The target is V-set and transmembrane domain-containing protein 5.

Target sequence: MGSPEDAQDKHMRWARGSAGQGVSLYIPQSAINATVEEDILLSVEYSCHGVPTIVWRYTSNWGVQKIVEWKPGTQANISQSHKDRVCTFDNGSIQLFSVGVRDSGYYVITVTESLGSSQFGTIVLHVSESTTEEIELQDVEC

Starting nanobody, numbered sequentially like the target: QVQLQESGGGLVQPGGSLRLSCAASGTDGNIVRFGWYRQAPGKERELVASILLDGVARYAESVEGRFTISRDNVKNTLYLQMNSLKPEDTAMYYCRDEVFESWGQGTQVTVSS

All structures and binding effects here are computed, and only experiments could confirm them.

Problem: The nanobody's D54, in CDR2, hydrogen-bonds through its backbone to target Y106. What does D54->R do?

Solution: The predicted effect is strongly negative, and no reliable pose emerges. Arginine has the same backbone atoms, so its greater length or reversed charge is the likelier cause.

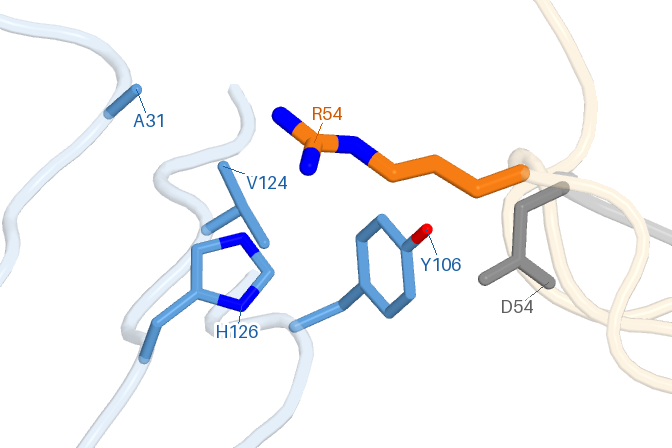
D54->R near target Y106, V124 and H126, with the old side chain gray, the new one orange and target residues blue. Dashes in these pictures mark polar contacts in a single prediction; the description keeps to bonds found in a majority of the models.

Problem: In CDR1, R33 hydrogen-bonds to the backbone of target S60 and rests against G63. How does R33->G fare?

Solution: It is predicted to impair binding, and the pose becomes uncertain. Glycine has no side chain to offer the S60 backbone, which probably costs the loop an anchor.

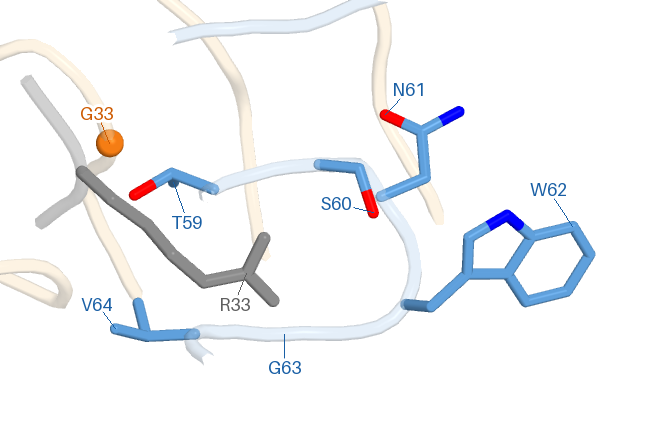
R33->G beside target residues T59 through V64.

Problem: D28, also in CDR1, only grazes target R16. What follows from D28->V?

Solution: Predicted affinity is about the same. The valine reaches target F120, while the nanobody's R33 loses touch with target G63. The gain and loss may cancel, and D28 stays.

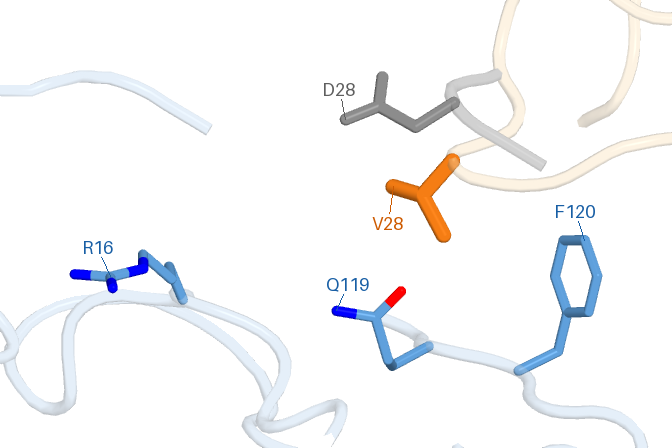
D28->V with target R16, Q119 and F120.

Problem: F100, in CDR3, lies against target V108 and F120. What is the effect of F100->Y?

Solution: The substitution is predicted to weaken binding, with no dependable pose to inspect. Tyrosine adds only a hydroxyl, so a polar tip may be a poor match for these nonpolar neighbors.

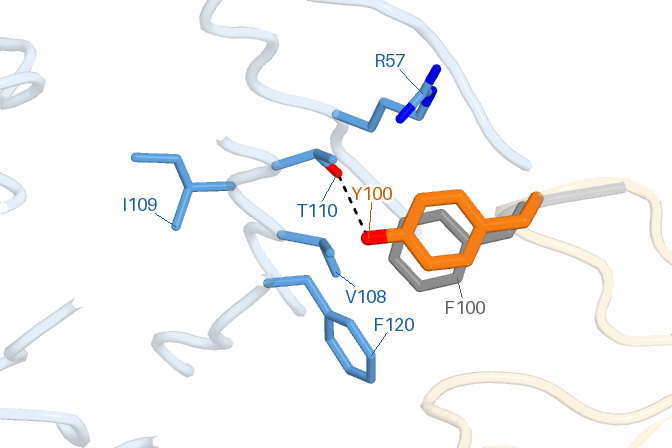
F100->Y among target R57, V108, T110 and F120.

Problem: T27, in CDR1, just brushes target F120. How does T27->Q change things?

Solution: Predicted affinity is higher, making this the best design so far. Glutamine settles against F120, probably because its longer side chain spans a gap that threonine could hardly cross. Later trials carry Q27.

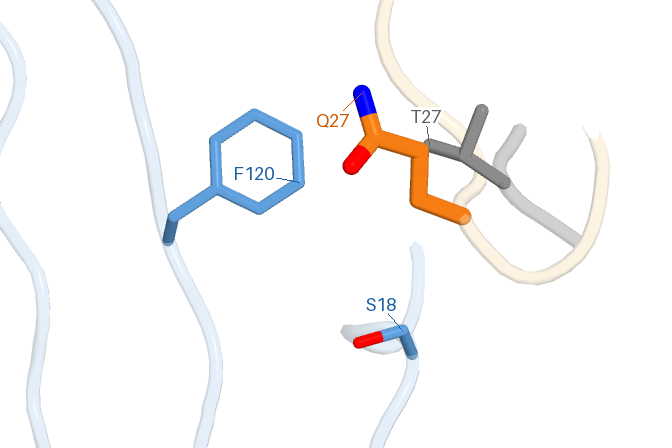
T27->Q near target S18 and F120.

Problem: The CDR2 residue L53 leans on target Y106. What happens with L53->F?

Solution: It is predicted to destabilize the complex severely, and the binder finds no convincing placement. Both residues are hydrophobic, which suggests that shape matters: a rigid ring may not fit where the branched leucine does.

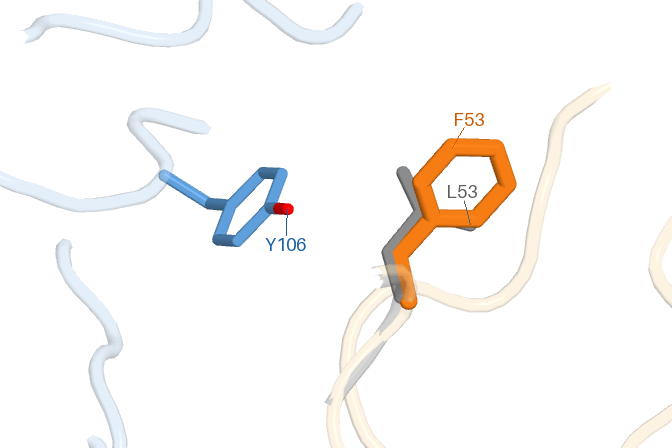
L53->F beside target Y106, with the variant overlaid on the earlier design's pose.

Problem: Next door, L52 touches target S60, N61 and Y106. What does L52->V do?

Solution: Predicted affinity is much lower. Valine keeps Y106 but loses S60 and N61, and the nanobody's V99 comes away from target T59. The shorter side chain seems unable to bridge from Y106 to the target's N61 loop.

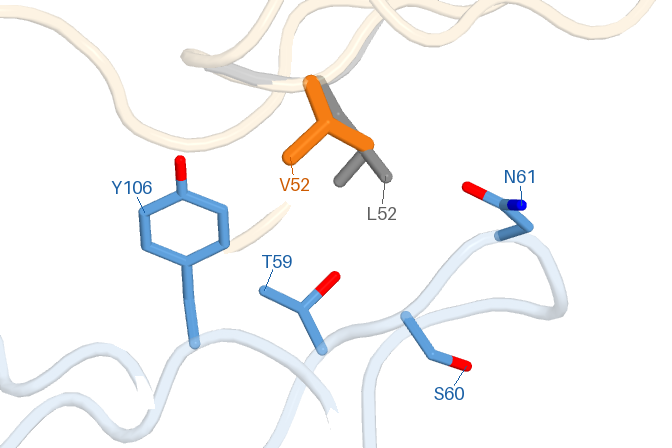
L52->V with target T59, S60, N61 and Y106.

Problem: G29, in CDR1, makes no lasting contact with the target. How does G29->L fare?

Solution: The predicted effect is strongly negative. Leucine finds no stable contact either, and the nanobody's Q27 loses its hold on target F120. A bulky nonpolar group with no partner here may shift the loop out of position.

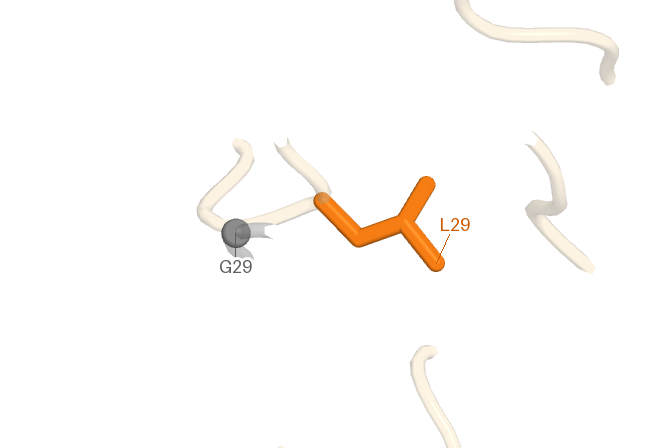
G29->L with the old binder overlaid on the new pose and no target residue near enough to draw.

Problem: L53 still rests on target Y106 in the best design so far. What comes of L53->Y?

Solution: This is predicted to impair binding. Tyrosine maintains the Y106 contact, but the nanobody's V99 loses one with target R57. Accommodating the ring may nudge the binder enough to disturb CDR3.

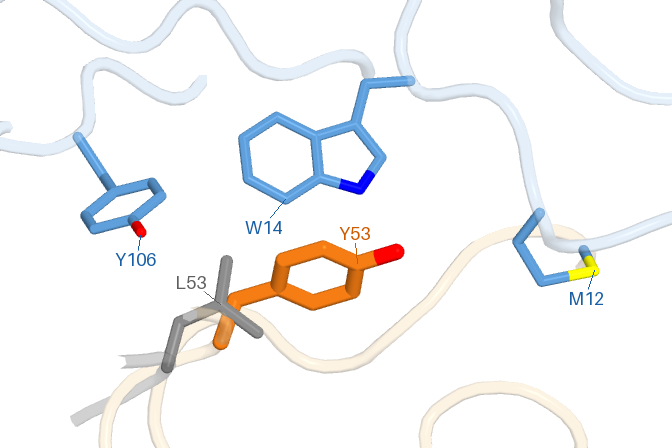
L53->Y near target M12, W14 and Y106.

Problem: V99, in CDR3, nestles against target R57, T59 and V108. What is the effect of V99->D?

Solution: The substitution is predicted to weaken binding sharply, leaving no trustworthy pose. Aspartate could in principle pair with R57, but stripping water from a charge beside V108 probably costs more than that would repay.

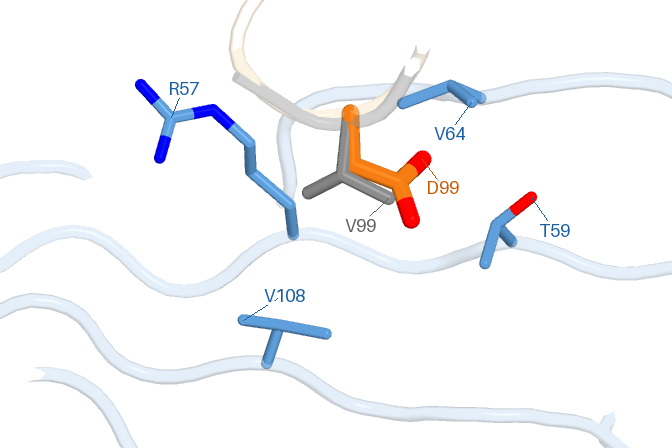
V99->D amid target R57, T59, V64 and V108, with the variant overlaid on the earlier design's pose.

Problem: The nanobody's Q27 lies against target F120. How does Q27->M compare?

Solution: Predicted affinity is essentially unchanged, so Q27 stays. Methionine meets F120 too, suggesting that this position needs reach more than a particular polarity.

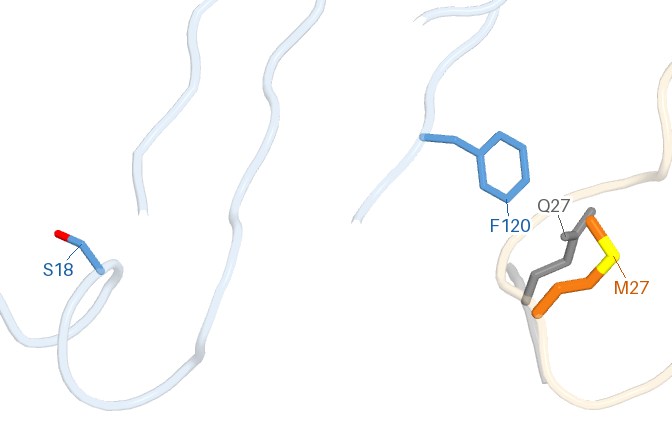
Q27->M near target S18 and F120.

Problem: The nanobody's L52 spans target S60, N61 and Y106. What happens with its isomer, in L52->I?

Solution: The predicted effect is negative. Isoleucine retains S60 and Y106 but misses N61. Like valine, it branches next to the backbone, which probably puts its bulk in the wrong place to reach that loop.

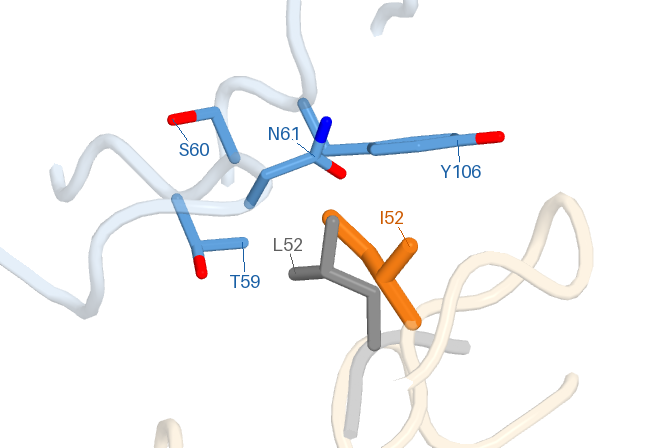
L52->I with target T59, S60, N61 and Y106.

Problem: L53 presents a nonpolar surface to target Y106. What does the similarly sized L53->N do?

Solution: Predicted affinity falls steeply, and the pose is unresolved. An amide is probably a poor replacement for leucine against the aromatic ring. Together with the phenylalanine and tyrosine trials, this suggests that both shape and hydrophobicity count here.

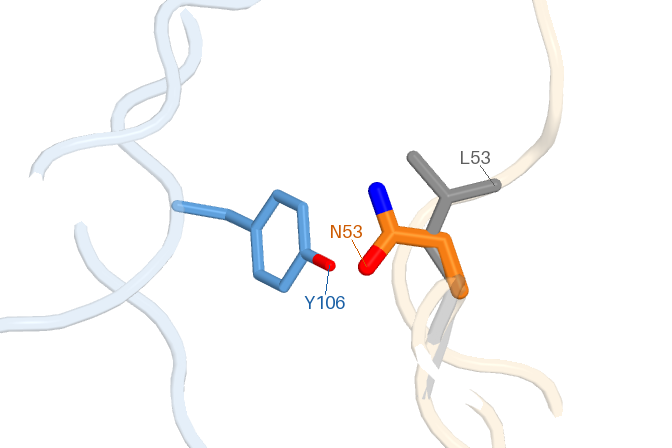
L53->N beside target Y106, with the variant overlaid on the earlier design's pose.

Problem: The nanobody's G29 still has no regular partner on the target. What follows from G29->Q?

Solution: It is predicted to strengthen binding, and Q29 joins Q27 in the best design so far. The new glutamine lies against target F120 and hydrogen-bonds to its backbone. Leucine cannot form that bond with its side chain, which may explain why these substitutions go opposite ways.

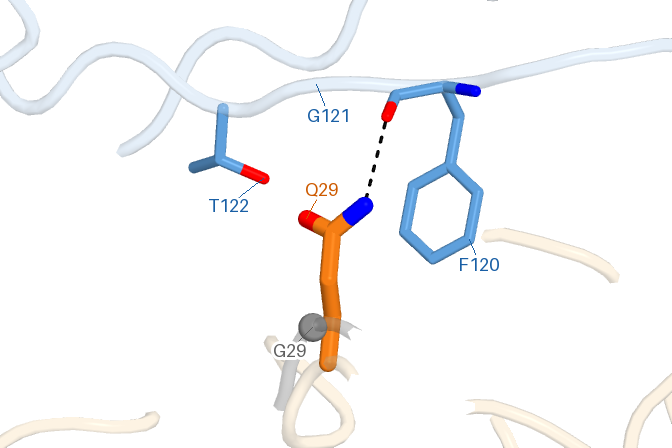
G29->Q alongside target F120, G121 and T122.

Problem: The nanobody's R33 now touches target T59 and G63 and hydrogen-bonds to the S60 backbone. How does R33->N fare?

Solution: The substitution is predicted to improve binding greatly, and N33 is carried forward with Q27 and Q29. Asparagine gives up G63, but keeps the S60 bond and adds a hydrogen bond to T59. A compact amide probably fits these polar groups better than a long, flexible, charged arginine, while supplying the bonds that glycine could not.

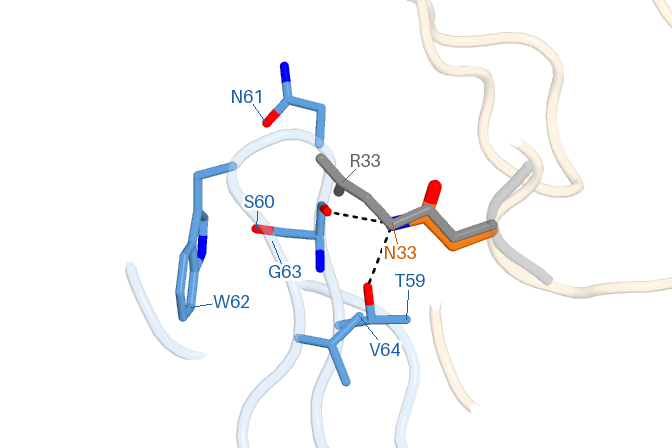
R33->N beside target residues T59 through V64.

Problem: L52 continues to contact target S60, N61 and Y106 from CDR2. What is the effect of L52->Y?

Solution: It is predicted to destabilize the complex badly, and no credible pose remains. The ring is probably too large for the space between Y106 and the N61 loop. Smaller, rebranched and larger side chains have all fallen short of leucine.

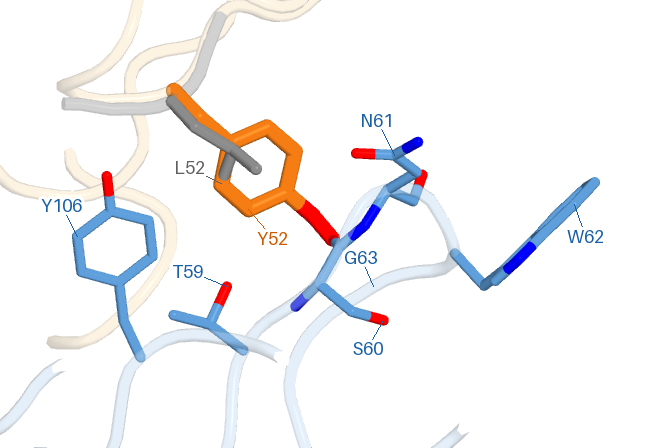
L52->Y with target T59 through G63 and Y106.

Problem: With Q27, Q29 and N33 in place, the nanobody's F100 touches target R57, V108 and F120. What does F100->Y do in this setting?

Solution: Predicted affinity is again lower. This time there is a pose to read: tyrosine keeps V108 and F120, touches and hydrogen-bonds to T110, and loses R57. The new bond apparently does not make up for the altered packing and the cost of taking a hydroxyl out of water.

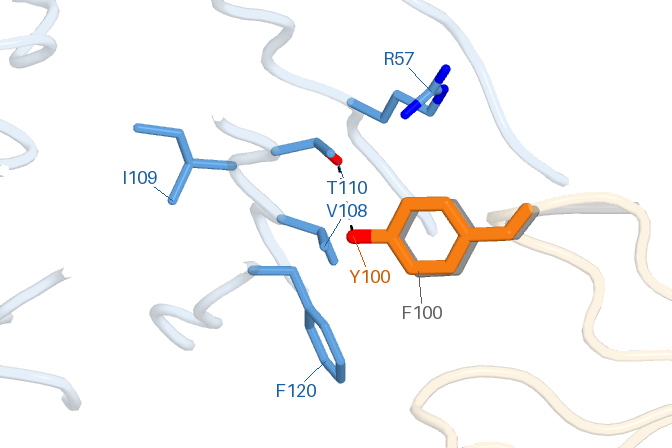
F100->Y among target R57, V108, T110 and F120.

Problem: V56, in CDR2, sits against target N61. What comes of V56->N?

Solution: The predicted effect is neutral, and V56 stays. Asparagine hydrogen-bonds to N61, while the nanobody's F100 loses contact with target R57. The bond may simply replace the packing that valine provided.

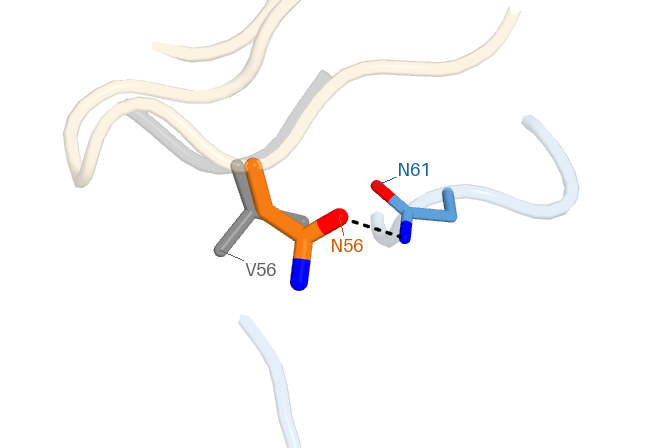
V56->N next to target N61.

The best design overall is T27->Q + G29->Q + R33->N. All of these substitutions lie in CDR1, and together they give a confidently modelled interface with much higher predicted affinity than the start.

Final sequence: QVQLQESGGGLVQPGGSLRLSCAASGQDQNIVNFGWYRQAPGKERELVASILLDGVARYAESVEGRFTISRDNVKNTLYLQMNSLKPEDTAMYYCRDEVFESWGQGTQVTVSS

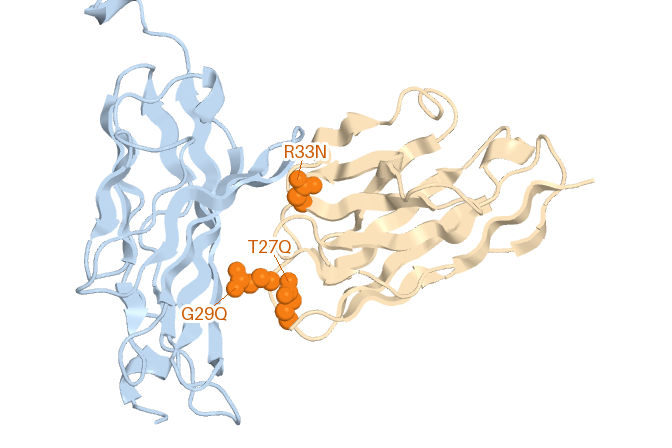
The whole final complex, with the target pale blue, the nanobody pale orange and the changed side chains as orange spheres.

For this target, the predictions favor closely fitted nonpolar side chains over the strands bearing Y106, V108 and F120. The binder's L52 and L53 cover target Y106, and leucine beats every alternative tried at either position. The binder's V99 and F100 cover target V108 and R57, with F100 also reaching F120. Its V32, never varied, contacts target Y106, V108 and T122.

Around that core, the predictions favor neutral polar groups that meet the target's backbone: asparagine at binder position 33 for target T59 and S60, and glutamine at 29 for target F120. Position 27 does best with a side chain long enough to reach F120, whether glutamine or methionine. The binder's D54 bonds through its backbone to target Y106, while its V56 and R58 meet target N61, where asparagine serves about as well as V56.

The predictions argue against aromatic rings at binder positions 52 and 53, valine or isoleucine at 52, asparagine at 53, arginine at 54, aspartate at 99, tyrosine at 100, leucine at 29 and glycine at 33. A new hydrogen bond is not enough by itself, and seems to help most when the surrounding packing survives.